# Side-chain replacements in a minibinder for a Lactobacillus DUF1659 protein

The target is a DUF1659 domain-containing protein from Lactobacillus.

Target sequence: MNFELMDQSVQYTFNNEAYGEDGFKKRTLKNVKKTASAEGVVAVGKAMAGLQDDALGAVVLIQRQGVPLTD

Starting minibinder: GIDEVYMQEDREDFELFVERARRSDKVASVSTARVGGASLARITDREVGVEMTLVFSDEPISDDEVERLVREFLRLQ

Co-folded model of the target and the binder:
């Protein structure tokens, strides 16, 4: 009996003084492929930050894992 | 490169991101289409060689449906 990955999302934090007193915003993207690498997820975050004129402040992978129940 | 598929939850964020990508000197290409009621965009950056596919849908859709829509979108390219 093992945990199995059900799905995963990534939350990026984008830093920019233009976002007011806090200076950041967060975006969560769902349906990250289960085979995605950390390098790939970070590369996408950097590309997104660059398109927004932001700095990439954080990358958080959010996973749901379950235990399959069988007869 | 790197080819990641992400689903956006907010139409305005999806549309803004695509608009900025189309105007950016950092972006090599942007293609968009509607497939099965969803909006899809493929964005390739010029420097890192990252290719990303973004999906927005007004309705919740499963991972399997997202993969099907992306496959069809890429076939049209």
């Amino acid at each position: 009996m093992n945990f199995e990955l059900m799905d995963q999302s990534v939350q990026y934090t984008f830093n920019n003084e233009a976002y007011g007193e806090d200076g950041f915003k967060k975006r969560t993207l769902k349906n990250v492929k289960k085979t995605a690498s950390a390098e790939g997820v970070v590369a996408v975050g950097k590309a997104m930050a660059g398109l927004q004129d932001d700095a990439l402040g954080a990358v958080v992978l959010i996973q749901r894992q379950g235990v399959p129940l069988t007869d | 490169g790197i080819d990641e598929v992400y689903m956006q939850e907010d139409r305005e964020d999806f549309e803004l991101f695509v608009e900025r990508a189309r105007r950016s000197d950092k972006v090599a290409s942007v293609s968009t289409a509607r497939v099965g009621g969803a909006s899809l965009a493929r964005i390739t950056d010029r420097e890192v060689g990252v290719e990303m596919t973004l999906v927005f849908s007004d309705e919740p859709i499963s991972d399997d449906e997202v993969e099907r829509l992306v496959r069809e979108f890429l076939r049209l390219q």

Every structure and every effect on binding described here comes from computation, not from experiment.

## Round 1: I2→Y + V50→I + V66→H

Is this variant predicted to bind better than the starting design?

Result: No, it is a step backward, and the starting design stays.

In the starting binder, loop residue I2 rests on target G40, strand residue V50 sits against target A43 and V44, and helix residue V66 grazes target N31. All three replacements add bulk, but the variant cannot be placed reliably on the target, so the cause is unclear.

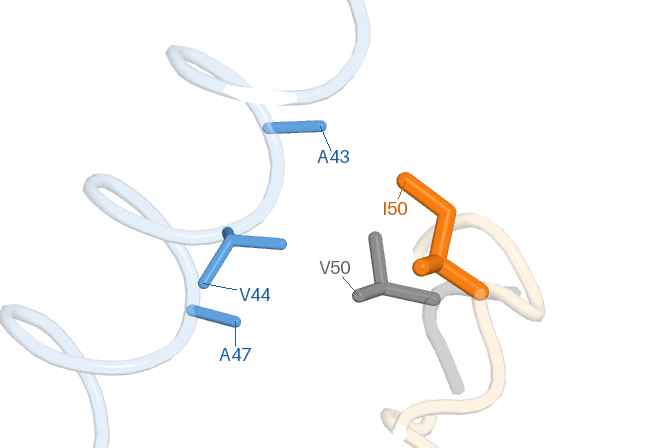
V50→I laid onto the earlier pose near target A43, V44 and A47, with the old side chain gray, the new one orange and target residues blue. Only one of the repeated predictions is pictured each time, with dashes for its possible hydrogen bonds; the text goes by what most predictions agree on, which may be fewer bonds.

## Round 2: R20→F

How would predicted binding shift if the binder took on R20→F?

Result: It would probably not shift, so the starting design remains.

R20, in the binder's first helix, only brushes target L51 and Q52. Phenylalanine trades its charge for a hydrophobic ring, but the modelled pose is too uncertain to say where that ring lands.

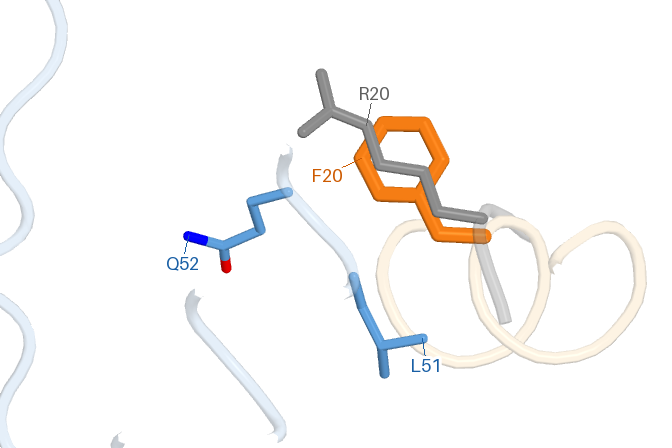
R20→F beside target L51 and Q52.

## Round 3: D13→F + F17→W + D63→Q

After these replacements, how well is the binder expected to bind?

Result: Far better than before. This becomes the best design so far.

In the binder's first helix, D13 forms a salt bridge with target R27, whereas F13 lies against both R27 and M48. W17 keeps F17's contact with target M48 but not L51. In the second helix, D63 hardly reaches the target, while Q63 meets target D7, N31 and K34 and hydrogen-bonds to the V32 backbone.

The pose shifts too, adding hydrogen bonds from binder Q8 to target N31 and from binder R20 to the target L51 backbone. Covering hydrophobic surface and removing an acid near target D7 may both help, though no replacement can be credited alone.

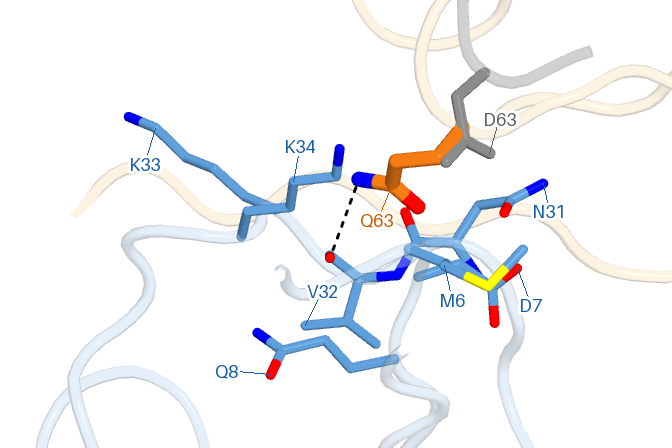
D63→Q among target D7, N31, V32 and K34.

## Round 4: Q8→E + R20→Y + V66→L

If the best design so far acquires this trio, which way does predicted binding move?

Result: Sharply downward, so none is kept.

Q8, in the binder's first strand, pairs backbone to backbone with target K30 and hydrogen-bonds to target N31. Here E8 merely skims target L29. Y20 touches target Q52 but gives up R20's hydrogen bond, while L66 stays against target N31. Binder I61 and Q63 also let go of N31. The loosening around K30 and N31 plausibly matters, but the replacements' effects cannot be separated.

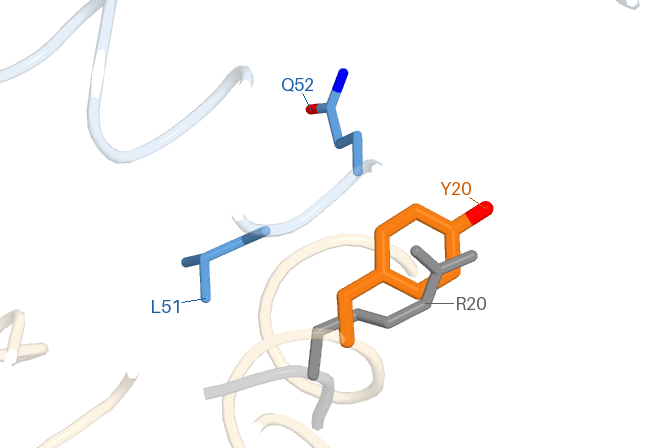
R20→Y next to target L51 and Q52.

## Round 5: Q8→Y + E67→T

Is this variant a predicted improvement over the best design so far?

Result: No, it is a large step backward and is dropped.

The binder settles differently, with Y8 against target L29 and M48 and without Q8's bonds to K30 and N31. In the second helix, E67 has only a faint contact with target K34, and T67 has no lasting one. The new hydrophobic contacts seem not to repay the lost strand pairing.

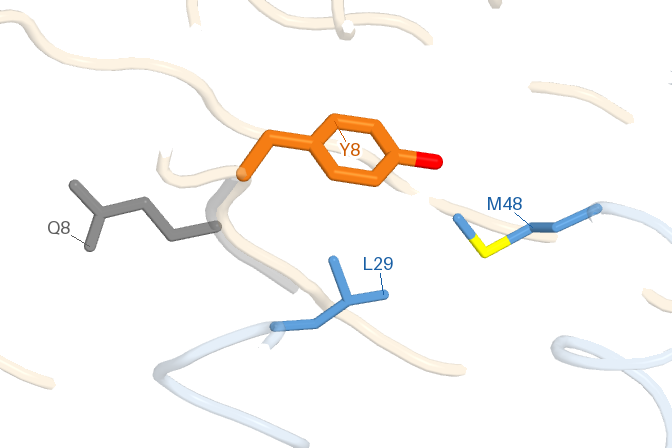
Q8→Y near target L29 and M48, with the old binder laid onto the new pose.

## Round 6: Y6→D

How would Y6→D shift modelled binding?

Result: It would likely weaken greatly, so Y6 stays.

Y6, also in the binder's first strand, leans on target K33 and shares a backbone hydrogen bond with it. D6 loses both and just grazes target N31. Aspartate is short and a poor strand former, which may explain why it fails to hold even a positively charged partner.

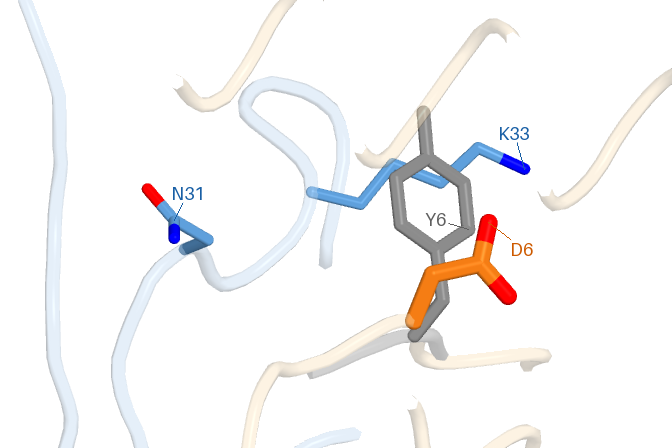
Y6→D with target N31 and K33.

## Round 7: V50→L

After V50→L, how well is the binder predicted to bind?

Result: About as well as before, and V50 is retained.

Binder V50 touches target A43, and the longer leucine reaches V44 as well. Elsewhere, binder E9 gains a salt bridge with target K30. These additions bring no clear benefit, suggesting that valine already does enough against this target helix.

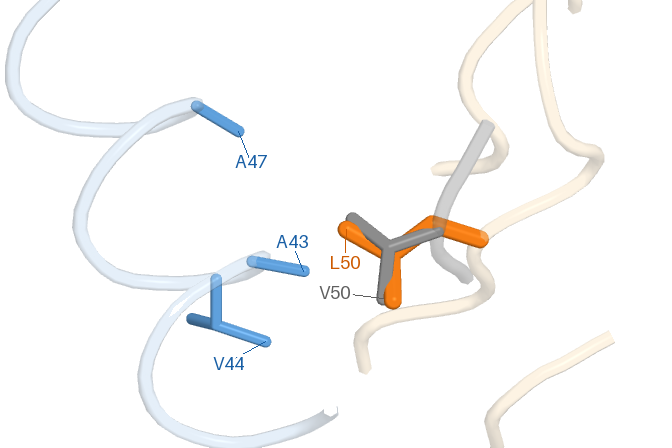
V50→L facing target A43, V44 and A47.

## Round 8: E9→A

If the best design so far acquires E9→A, where does computed binding go?

Result: Strongly upward. A9 is carried forward.

E9, in the binder's first strand, makes a salt bridge with target R27 and presses on L29. Alanine gives up the bridge and scarcely reaches L29, while binder M7 picks up target V10. A likely reading is that holding a carboxylate against a hydrophobic leucine, partly away from water, costs more than the salt bridge returns.

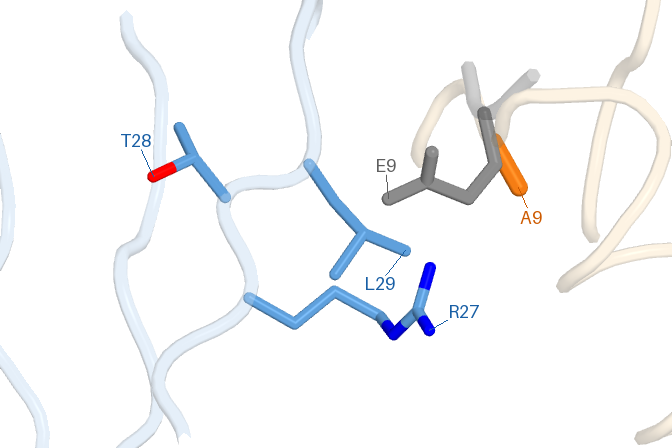
E9→A beside target R27, T28 and L29.

## Round 9: Q8→D + Q63→K + V66→Y

Does this combination improve predicted binding over the best design so far?

Result: No, it falls far behind and is set aside.

D8 preserves Q8's hydrogen bonds, and Y66 adds one to the target N31 backbone. K63 bonds to the target M6 backbone, but abandons Q63's network and brings a positive charge close to target K34. Binder E4 and I61 also lose backbone hydrogen bonds, to target K33 and N31 respectively. Repulsion at position 63 is a reasonable suspect, though it is not tested alone.

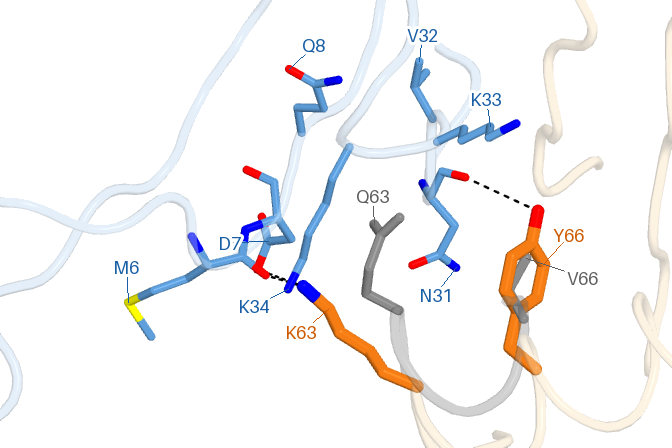
Q63→K + V66→Y around target M6, D7, N31 and K34.

## Round 10: E4→S

How would predicted binding respond to E4→S?

Result: It would probably not change, and the replacement is not adopted here.

Binder E4, in the first strand, hydrogen-bonds to target K33 through its backbone, and S4 does the same. The acidic side chain appears to contribute little.

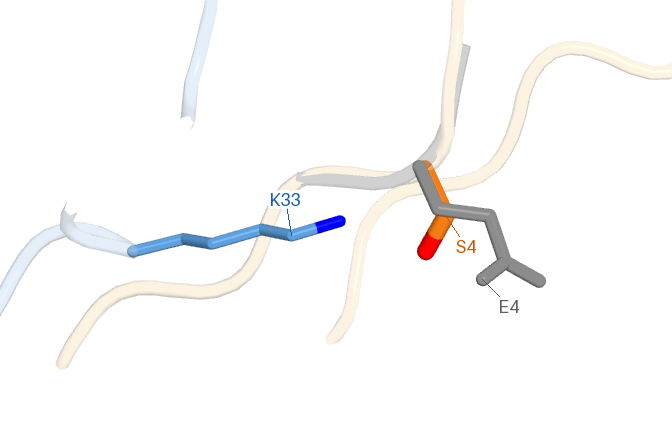
E4→S next to target K33.

## Round 11: S62→L + Q63→E

After this pair, how well is the binder expected to bind?

Result: Much as before, so neither is kept.

Binder loop position 62 only skirts target N31, as serine or leucine. E63 still meets target D7, N31 and K34, exchanging Q63's hydrogen bonds for a salt bridge with K34. That trade may be roughly even.

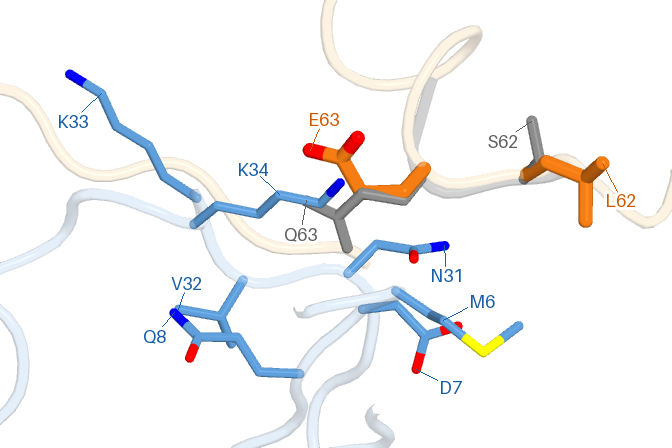
S62→L + Q63→E near target D7, N31, V32 and K34.

## Round 12: E4→S + W17→L

With E4→S + W17→L added, which way does modelled binding move?

Result: Upward, most likely. Both replacements join the best design so far.

S4 keeps the backbone bond to target K33, and L17 touches target M48 and L51, as W17 does by this stage. Its helix neighbors gain ground: binder F13 reaches target F14 and Q52, and binder E12 forms a salt bridge with target R27. Since E4→S alone is neutral, W17→L probably drives the gain, perhaps because a smaller side chain lets the helix settle closer.

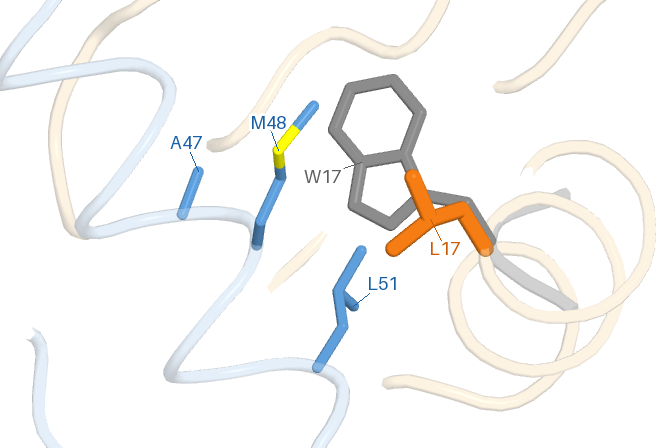
W17→L facing target A47, M48 and L51.

## Round 13: R20→L

Is R20→L predicted to bind better than the best design so far?

Result: No, it is on par, and R20 stays.

Leucine cannot make arginine's hydrogen bond to the target L51 backbone, but it lies against L51 and Q52. Meanwhile, binder F13 and L16 lose target Q52, and binder L17 loses L51. The gains and losses may cancel.

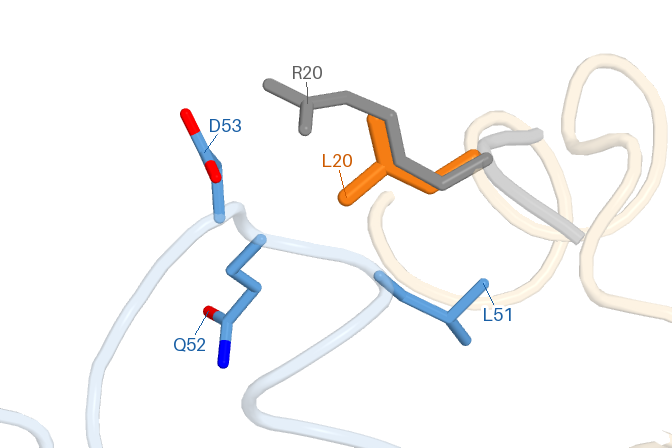
R20→L beside target L51, Q52 and D53.

## Round 14: Q8→F + L17→F

How would computed binding shift with these two phenylalanines?

Result: It would likely weaken a great deal, so both are discarded.

The pair removes the binder amide that bonds to target N31 and enlarges the side chain facing target M48 and L51. No dependable pose emerges, so contacts cannot show which change is responsible.

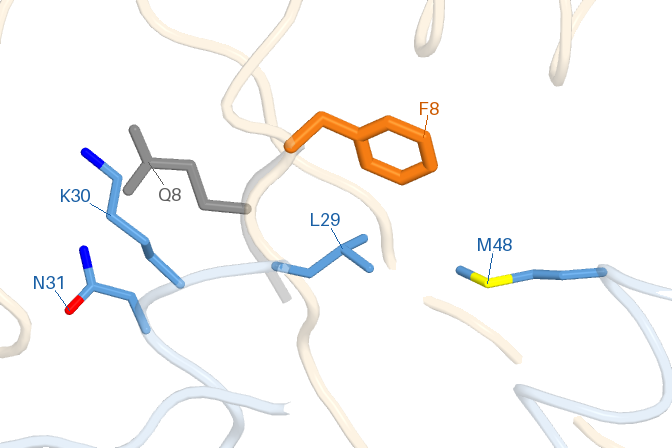
Q8→F laid onto the earlier pose, with target L29, K30, N31 and M48.

## Round 15: D3→L + F13→H

After D3→L + F13→H, how well is the binder predicted to bind?

Result: About as well as before. Neither is carried forward.

Binder loop residue D3 hydrogen-bonds to target S37 and the G40 backbone, whereas L3 rests on E39 and G40. H13 loses F13's contact with target F14, but keeps R27, L29 and M48 and hydrogen-bonds to Q52. A more polar ring seems acceptable if it covers that central patch.

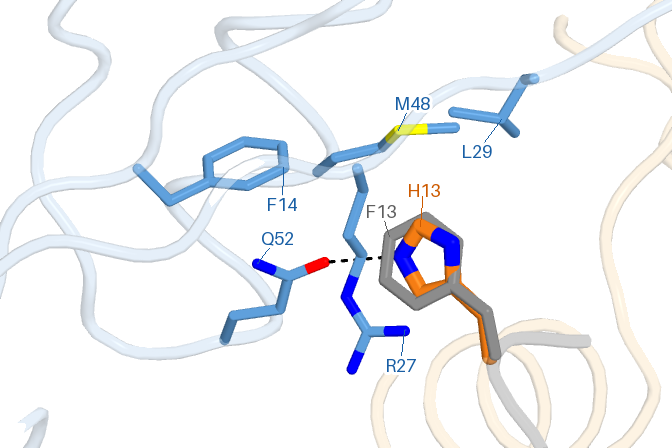
F13→H among target F14, R27, L29, M48 and Q52.

## Round 16: A9→M + D45→N

If the best design so far acquires this pair, where does predicted binding move?

Result: Probably nowhere, so the design is unchanged.

M9 makes fuller contact with target L29 than A9 does. In the binder's third strand, N45 touches target A47 just as D45 does. Room for methionine suggests that glutamate's drawback at position 9 is its charge rather than its size.

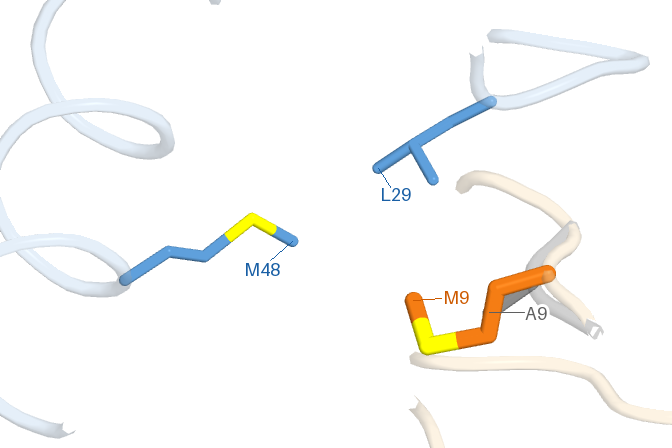
A9→M near target L29 and M48.

## Round 17: Q8→E + F13→L + L17→M

Is this variant a predicted improvement in binding?

Result: No, it is level with the best design so far, which stays.

L13 covers target R27, L29 and M48 without F13's reach to F14 and Q52. M17 keeps target M48 and L51 and adds Q52. Unlike in round 4, E8 holds the bonds to target K30 and N31, so glutamate's effect here appears to depend on the rest of the binder.

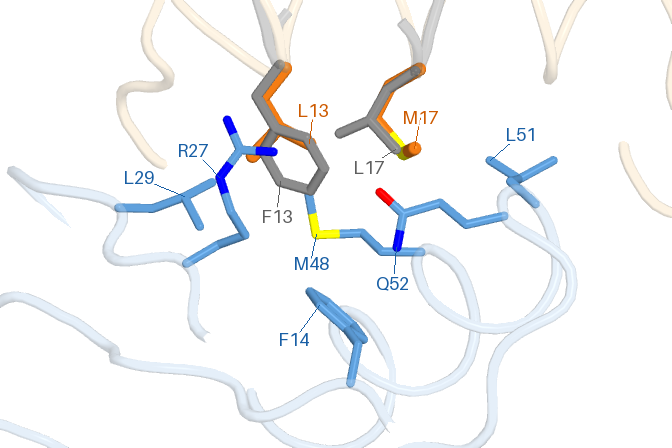
F13→L + L17→M with target F14, R27, L29, M48, L51 and Q52.

## Round 18: L16→K + V66→S

How would modelled binding shift with L16→K + V66→S?

Result: It would probably hold steady, and neither is adopted.

L16, in the binder's first helix, rests on target Q52. K16 keeps that contact and adds a hydrogen bond, perhaps offset by its charge sitting near target R27. S66 touches target N31 as V66 does.

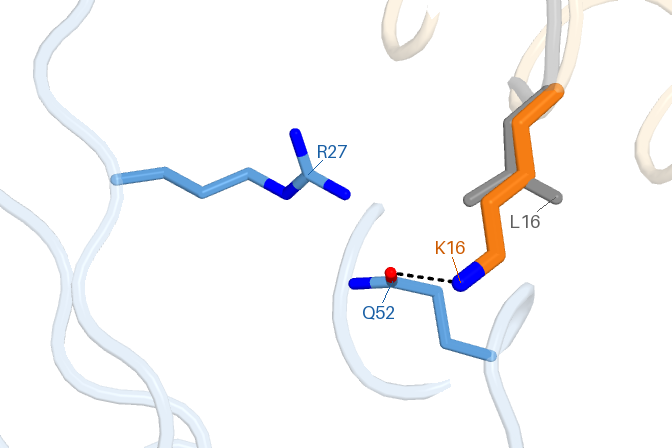
L16→K beside target R27 and Q52.

## Round 19: Q8→Y

After Q8→Y alone, how well is the binder expected to bind?

Result: About as well as before, so Q8 remains.

Y8 keeps the backbone pairing with target K30 and lies against N31 instead of hydrogen-bonding to it. Binder K26 and I61 lose their bonds to target G50 and N31 at no evident cost. Compared with round 5, where the pairing disappears, this suggests that the backbone's position matters more than the glutamine itself.

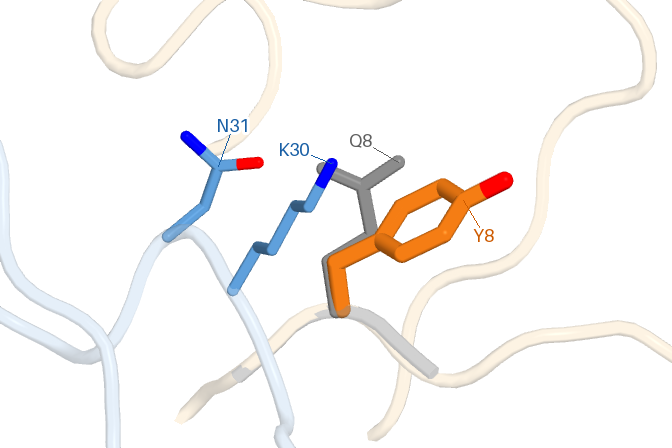
Q8→Y next to target K30 and N31.

## The best design overall

The round 12 design finishes on top, with predicted binding far better than the starting design's. It carries E4→S + E9→A + D13→F + F17→L + D63→Q.

Final sequence: GIDSVYMQADREFFELLVERARRSDKVASVSTARVGGASLARITDREVGVEMTLVFSDEPISQDEVERLVREFLRLQ

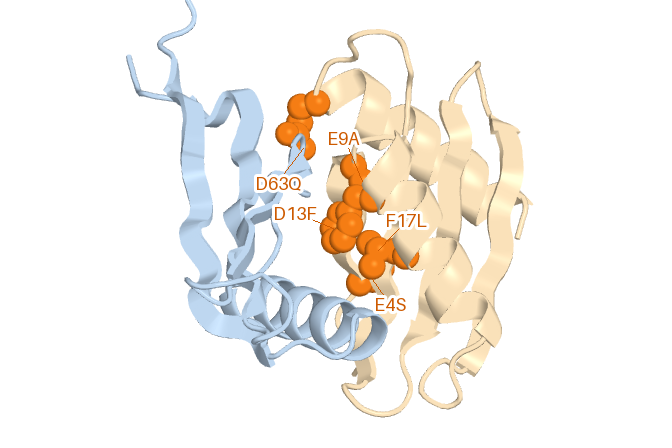
The whole final complex, with the target pale blue, the binder pale orange and side chains that differ from the start as orange spheres.

## What this target wants from a binder

The predictions favor a binder strand paired with the target's backbone, position 6 to target K33 and position 8 to target K30, while hydrophobic binder V5 and M7 face target V44. Tyrosine suits position 6. Position 8 accepts glutamine, glutamate or tyrosine where the pairing survives. Position 9, beside target L29, does best uncharged, as alanine or methionine.

On the binder's first helix, they favor phenylalanine at 13 over target R27, L29 and M48, with leucine or histidine tolerated in combinations. Position 17 suits a medium-sized hydrophobic residue such as leucine against target M48 and L51. Elsewhere, valine or leucine at 50 covers target A43 and V44, and glutamine or glutamate at 63 reaches target N31 and K34.

The clearest things to avoid are aspartate at binder position 6 and glutamate at 9. Lysine at 63 and the phenylalanine pair at 8 and 17 also look unfavorable, although that evidence comes only from combined replacements. Extra contacts alone often leave predicted binding flat, while every variant seen to lose the strand pairing ranks far lower.